# Fitting a nanobody to arsenate reductase

This site on arsenate reductase (glutaredoxin) from Bacteroidota posed a mixed chemical problem. Arginines and a lysine lay beside acidic residues and a modest hydrophobic patch, so a binder had to make up for the water it displaced from charged groups while also covering nonpolar surface.

Target: MKPIIYHNPRCTKSREALAWLEANGHEPVIVKYLDEALTYEVLDALLQTMDMDPRALIRINEADWKSHFADAELGDEELIYAMIEYPKLMQRPIVSWKNKAAVGRPLEAIKDLF

Starting nanobody: EVQLVESGGGVVQPGGSLRLSCAASGSISNINIMAWYRQAPGKQRELVALIWSSGFTKSADSVKGRFTISRVNAKDTVYLQMNSLRPEDTALYYCYMEDEYNDIVDDYWGQGTLVTVSS

In silico complex, binder last:
């Protein structure tokens, strides 16, 4: 069984998390969610595993958030679909391992999964 | 470039309260994460609490229920309300901010403000 990293290769913090995993003997499955959008089911499961409201995972300073959603009253389901439609809204990286997951900000959250 | 200015440290009796503040100035792009770390003598720096621009917060188990982190985005300012202080909270407290521009993240650290809890 391998950890999964939901990865943006341009992102400094996402690269730090991947580097840590590899340096510590892990061979993670790399999911480039900007290239191929997550399904609702995958993102919903990650949020439940992290015990995190969808709104908390949104990068509210992104242009897509400000342009499309900032003044809307959206429920959890709509927020999950928003991140699927506009993947840049999703905070990254996310690492999952067995029955745990965390956003790698700070990196210690990733270390704590192991 | 960004500079962080901390304030609010001092000497306080056990059970007392302090409020730390930290403001960012300079060429700020987009501060996503603000946090407080602390380092006691002879120990490694540890995360005390963090807050994301979304409002998500996380605190160390040792301070849960006693410390509250908050932020004012319009002022690029983070606060740490510290209640029910204990001698083991004595440390140098560092402000941390994560400024992000086009997926590039710059980490900024304050110089630290000393909190001493002693009778």
């Amino acid at each position: 069984m391998k950890p999964i990293i939901y990865h943006n290769p341009r992102c400094t913090k996402s690269r730090e998390a991947l580097a840590w995993l590899e340096a510590n003997g892990h061979e993670p499955v790399i999911v480039k969610y900007l290239d191929e959008a997550l399904t609702y089911e995958v993102l919903d499961a990650l949020l439940q595993t992290m015990d995190m409201d969808p709104r908390a995972l949104i990068r509210i300073n992104e242009a897509d958030w400000k342009s499309h959603f900032a003044d809307a009253e959206l429920g959890d389901e709509e927020l999950i679909y928003a991140m699927i439609e506009y993947p840049k809204l999703m905070q990254r990286p996310i690492v999952s391992w067995k029955n745990k997951a965390a956003v790698g900000r700070p990196l210690e959250a990733i270390k704590d999964l192991f | 470039e960004v500079q962080l200015v901390e304030s609010g440290g001092g000497v306080v009796q056990p059970g007392g309260s302090l409020r730390l503040s930290c403001a960012a100035s300079g060429s700020i792009s987009n501060i996503n994460i603000m946090a407080w770390y602390r380092q006691a003598p002879g120990k490694q720096r540890e995360l005390v609490a963090l807050i994301w621009s979304s409002g998500f917060t996380k605190s160390a188990d040792s301070v849960k229920g006693r410390f509250t982190i908050s932020r004012v985005n319009a002022k690029d300012t983070v606060y740490l309300q510290m209640n029910s202080l204990r001698p083991e909270d004595t440390a140098l407290y560092y402000c941390y901010m994560e400024d992000e521009y086009n997926d590039i993240v710059d980490d900024y650290w304050g110089q630290g403000t000393l909190v001493t809890v002693s009778s």

The structures were computed, and every effect on binding is a prediction drawn from them, not a measurement. Numbering is sequential along each chain and follows no antibody scheme. All substitutions were in the nanobody, each made on the running best, which was replaced only when a variant improved on it.

## E100→Q and D103→L

In CDR3, E100 formed salt bridges with target R59, R92 and R105, while D103 paired with R92 and contacted target N8, R10, C11 and T12. My reading of the prediction was that these substitutions greatly weakened binding. No reliable complex emerged. Removing carboxylates from an arginine cluster was the likely cause, though neither loss was isolated.

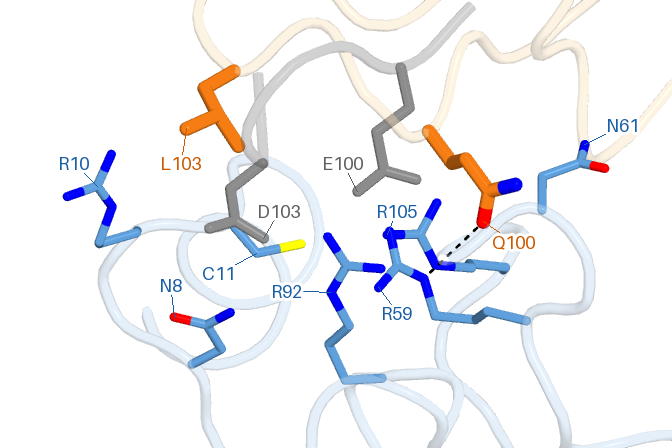
E100→Q and D103→L near target R10, R59, R92 and R105, with old side chains gray, new ones orange and target residues blue. In every panel, a dashed line is a polar contact in that particular model; only those that persist from model to model count as bonds in the text.

## D106→Y

D106, also in CDR3, had no persistent target contact. Relative to the running best, tyrosine left the predicted interaction about the same. It found no partner either, which probably explained the tolerance.

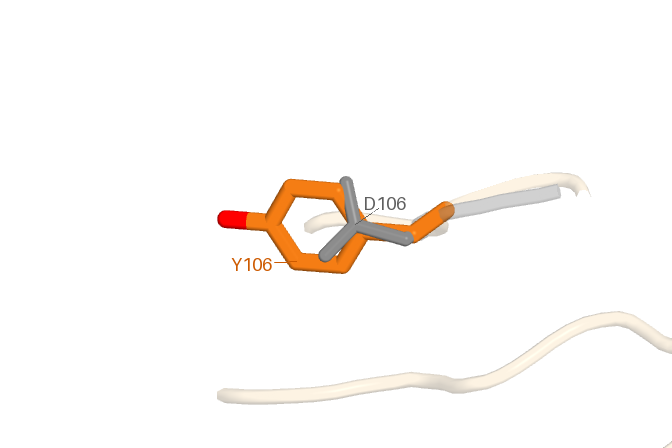
D106→Y, with no target residue near enough to draw.

## N32→H and F56→I

N32 in CDR1 grazed target Q91 and R105, and F56 in CDR2 rested on target M52 and A56. The bottom line was much poorer predicted binding. The nanobody could not be placed with confidence. Isoleucine may have covered the patch less well than a ring, but histidine could also have been responsible.

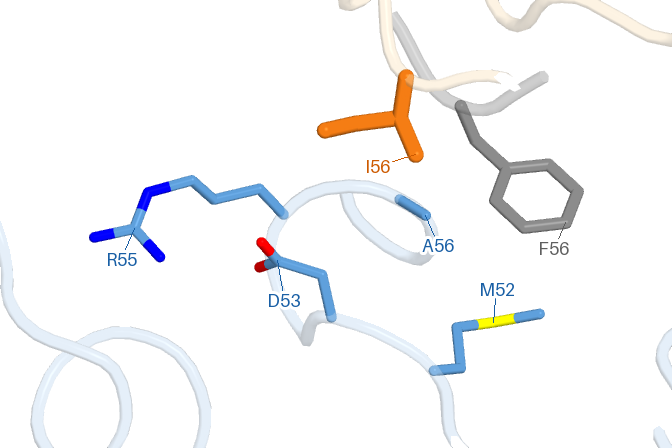
F56→I beside target M52, D53 and A56.

## V105→L

V105 in CDR3 lay against target T12 and K13, its backbone hydrogen-bonded to T12. I took the model to mean that leucine weakened binding. Only its K13 contact survived, and nanobody D103 lost its backbone pairing with T12, suggesting that the longer side chain disturbed the loop's fit.

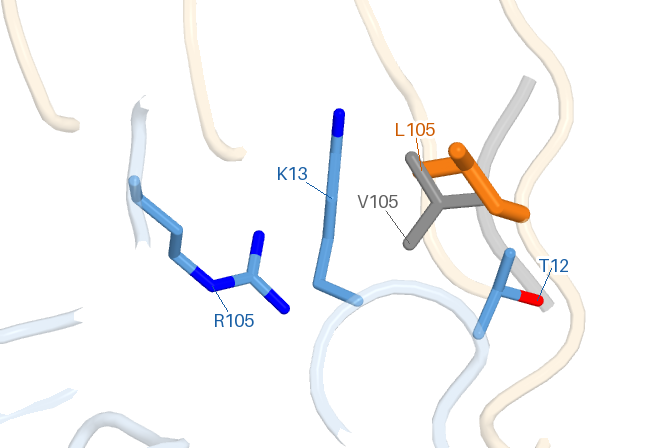
V105→L beside target T12, K13 and R105.

## S54→F and Y96→V

S54 in CDR2 hydrogen-bonded to the backbone of target A56, and Y96 in CDR3 brushed target K13. Against the running best, the pair made the modelled interaction far weaker. F54 touched target A56 and I60 without the hydrogen bond, and V96 made no lasting contact. Added bulk apparently did not repay these losses.

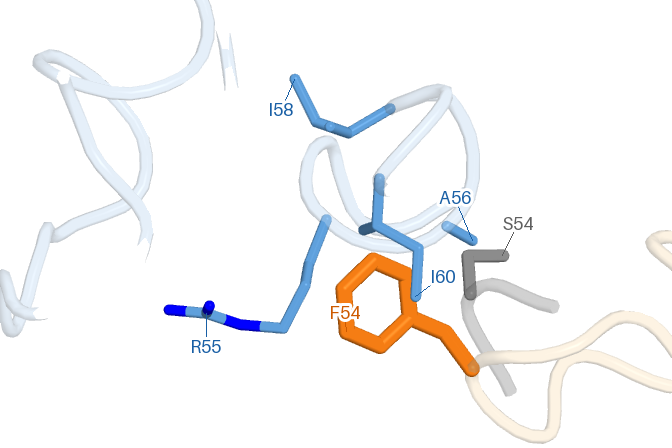
S54→F beside target A56 and I60.

## I33→K, Y96→R and V105→A

I33 in CDR1 leaned on target R105, Y96 skimmed target K13, and V105 sat against target T12 and K13. The upshot was much poorer computed binding, with no dependable pose. New positive charges facing a basic surface were a plausible cause, as was the smaller side chain at 105.

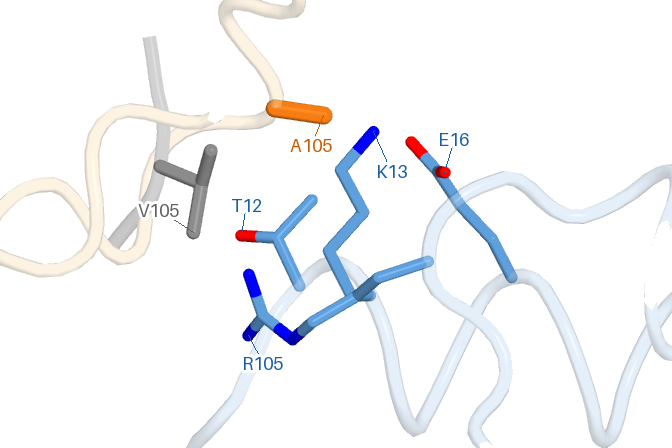
V105→A beside target T12, K13 and R105.

## E100→D and D107→N

E100 bridged the target's arginines, while D107 in CDR3 paired with target K13, close to the like-charged E16. By my reading, these substitutions greatly weakened predicted binding. The pose shifted, D100 only grazed target T12, and N107 had no steady partner. Aspartate, a methylene shorter, may have kept the charge without the necessary reach.

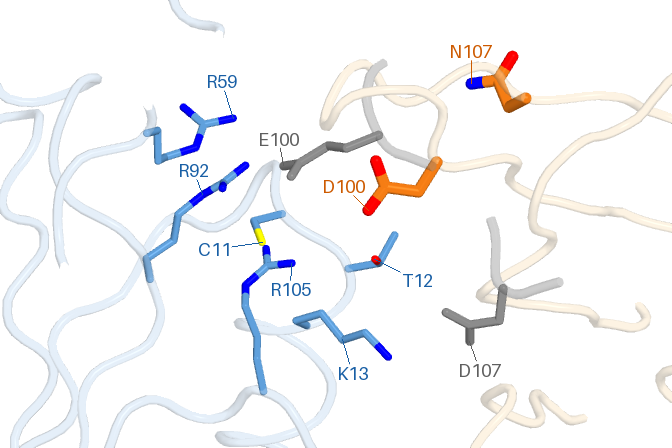
E100→D and D107→N with target K13, R59, R92 and R105.

## D107→T

Here D107, the partner of target K13, changed alone. Relative to the running best, the predicted interaction was neither clearly stronger nor weaker. Threonine made no stable contact and the nanobody docked differently, so that salt bridge appeared dispensable, at least in this pose.

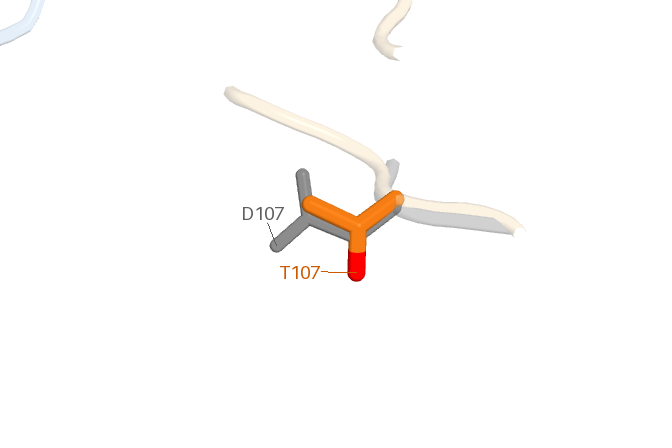
D107→T, with the old binder laid onto the new pose and no target residue near enough to draw.

## N32→Y

N32 had only marginal contact with target Q91 and R105. The bottom line on tyrosine was improved predicted binding, and this variant became the running best. Y32 lay against target R59 and N61, while nanobody W52 and Y96 gained hydrogen bonds to the target. The larger ring probably reached surface that asparagine could not.

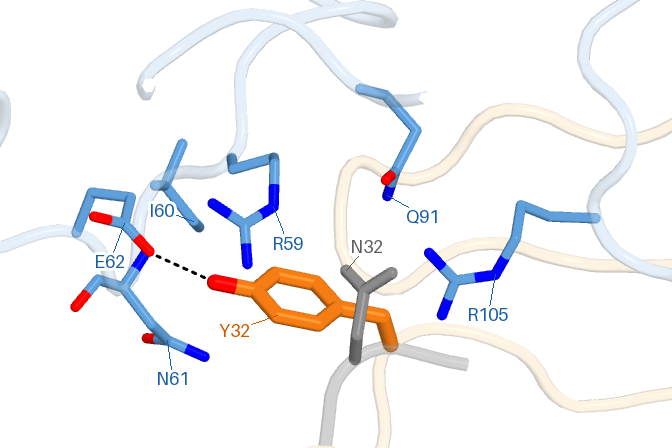
N32→Y among target R59, N61, Q91 and R105.

## W52→F, S54→V and E98→M

W52 in CDR2 covered target M52, A56 and V103 and bonded to the R105 backbone. S54 bonded to target A56, and E98 in CDR3 paired with target K13 and R105. I read the prediction as greatly weakened binding. The pose shifted, and the replacements kept some packing but none of those polar interactions, which probably cost more than the added hydrophobicity returned.

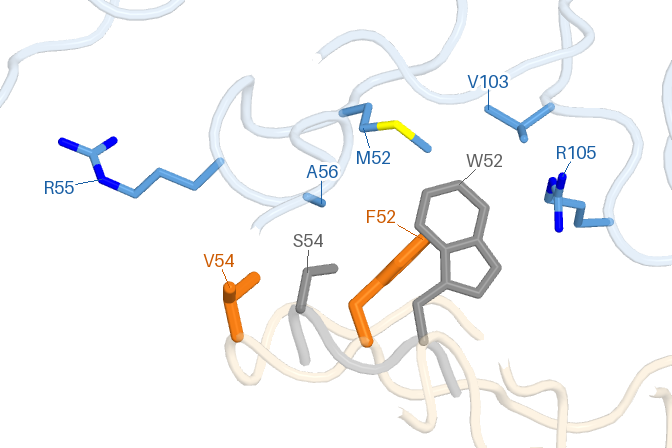
W52→F and S54→V near target M52, R55, A56 and V103.

## F56→W and E98→D

F56 rested on target M52 and A56, and E98 bridged target K13 and R105. Compared with the running best, the modelled interaction was stronger, and both substitutions were carried forward. W56 extended onto target D51 and D53, while D98 kept the R105 salt bridge. The broader indole may have helped, though its share was not isolated.

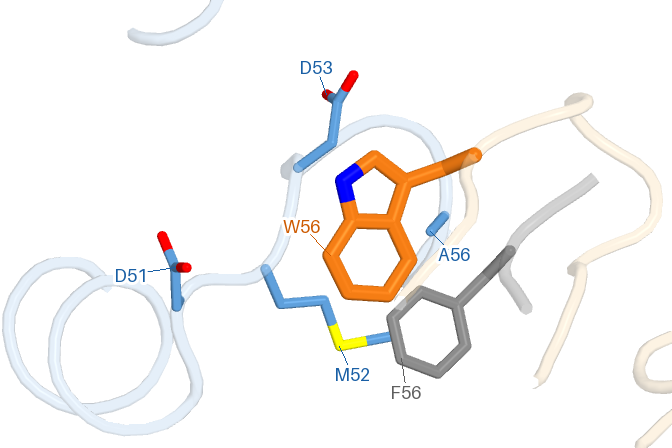
F56→W beside target D51, M52, D53 and A56.

## W52→Y and K58→N

W52 contacted target M52, A56, Q91 and V103, while K58 in CDR2 scarcely reached target M50. The result was poorer predicted binding. Y52 retained only M52 and A56, and N58 had no lasting contact. The smaller ring may have fitted these surroundings less well, but losing lysine could also have mattered.

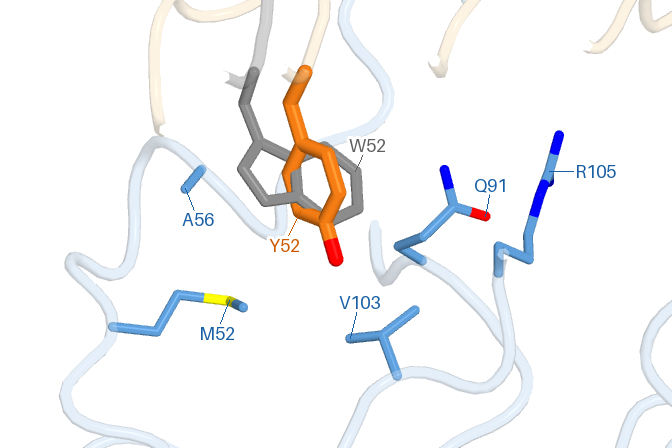
W52→Y among target M52, A56, Q91 and V103.

## W52→Y, S53→A and K58→N

The same pair came with a substitution at S53, a CDR2 residue then without a steady partner. My reading was again that predicted binding weakened. Y52 lost target Q91 and V103 as before, and neither A53 nor N58 engaged the target, so alanine seemingly offered no compensation.

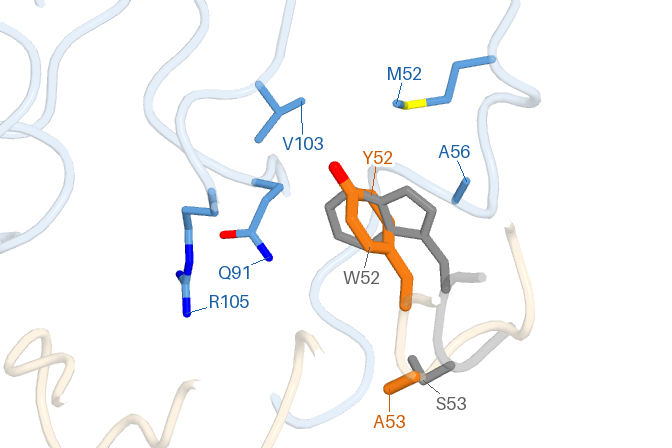
W52→Y and S53→A near target M52, A56, Q91 and V103.

## D107→G

D107 still paired with target K13. Relative to the running best, glycine made the computed interaction far weaker. G107 only brushed K13, and nanobody Y32 rearranged its contacts. Since threonine had earlier shed the salt bridge harmlessly, I suspected glycine's backbone flexibility; the contacts alone did not explain the difference.

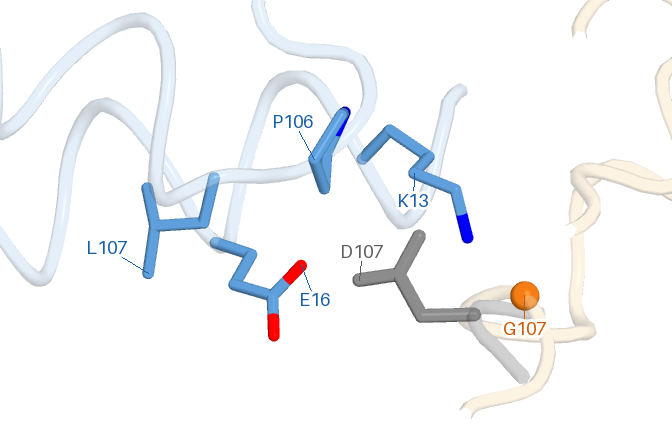
D107→G near target K13, E16 and P106.

## Y32→R

Y32 lay on target R59 and hydrogen-bonded to the target backbone at I60 and N61. The bottom line was much poorer predicted binding. Arginine bonded to the backbone of target I58 but pressed its positive charge close to R59, making repulsion the likely penalty.

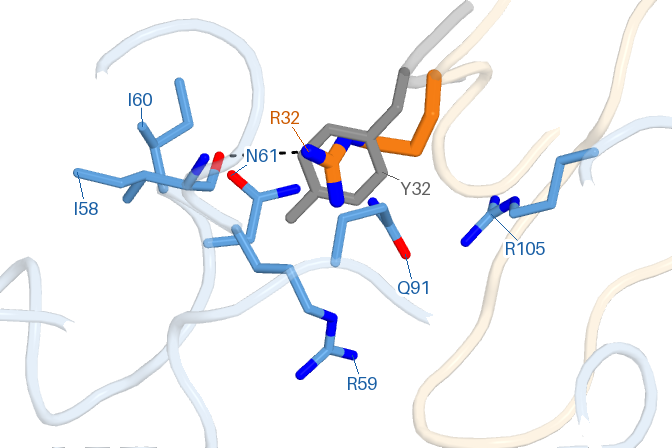
Y32→R beside target I58, R59 and N61.

## Y32→Q and K58→F

Y32 held those same contacts, and K58 grazed target M50. I judged from the model that this pair weakened binding. Q32 only skimmed target N61, Q91 and R105, and F58 found no partner. Losing the ring was the likelier cause, consistent with the other variants at 32.

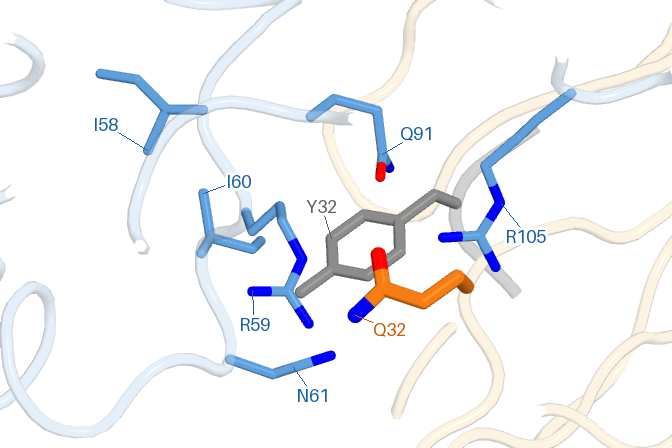
Y32→Q near target R59, N61, Q91 and R105.

## I28→L, I33→A and W52→Y

In CDR1, I28 had no steady contact and I33 only brushed target R105, while W52 covered target M52, A56, Q91 and V103. Against the running best, the predicted interaction was stronger, and all three substitutions were kept. L28 remained unengaged, A33 met target R105, and Y52 touched target M52 and hydrogen-bonded to the R105 backbone. Nanobody Y32 moved onto target Q91 and R105 and bonded to the A56 backbone. Perhaps alanine made room for the tyrosines to settle, but no substitution could take sole credit.

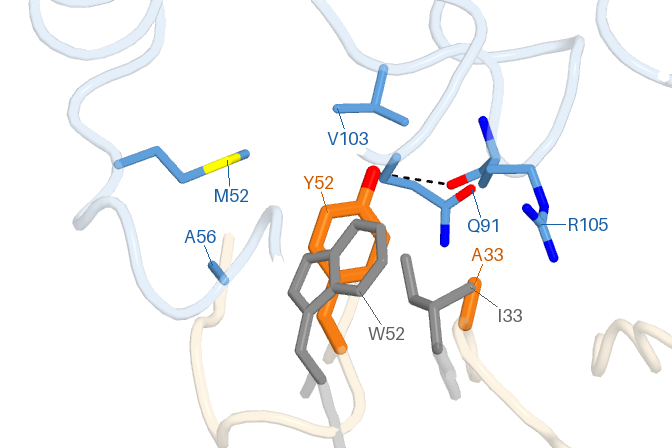
W52→Y and I33→A near target M52, Q91 and R105.

## The final design

That last variant was the best overall: EVQLVESGGGVVQPGGSLRLSCAASGSLSNIYAMAWYRQAPGKQRELVALIYSSGWTKSADSVKGRFTISRVNAKDTVYLQMNSLRPEDTALYYCYMDDEYNDIVDDYWGQGTLVTVSS

It carried I28→L, N32→Y, I33→A, W52→Y, F56→W and E98→D. Its interface was confidently modelled, and it was predicted to bind far better than the start.

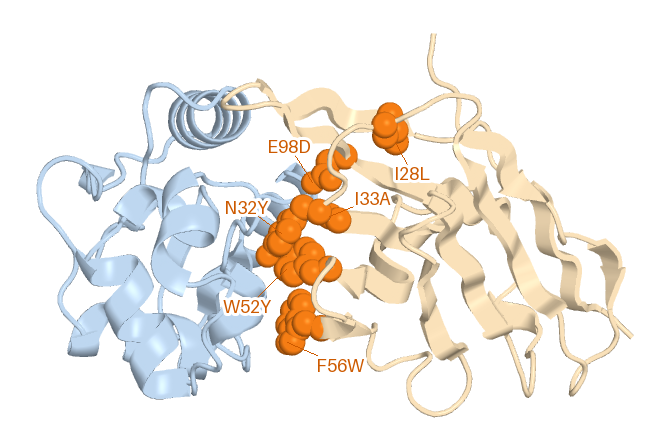
The final complex, with the target pale blue, the nanobody pale orange and side chains that differ from the start as orange spheres.

## What this target wants

The predictions favored an acidic CDR3, with D98, E100 and D103 meeting the target's R10, R59, R92 and R105, and a compact V105 whose backbone bonded to target T12. Around that core they favored aromatics: Y32 by target Q91 and R105, and W56 over target M52 and A56. Tyrosine at nanobody position 52 came out ahead only alongside L28 and A33.

They argued against arginine at 32, leucine at 105 and glycine at 107. Combinations that neutralized the core acids, shortened E100, added positive charge near the basic patch or put hydrophobic bulk at 54 also fared badly, although the blame there could not be pinned on single substitutions.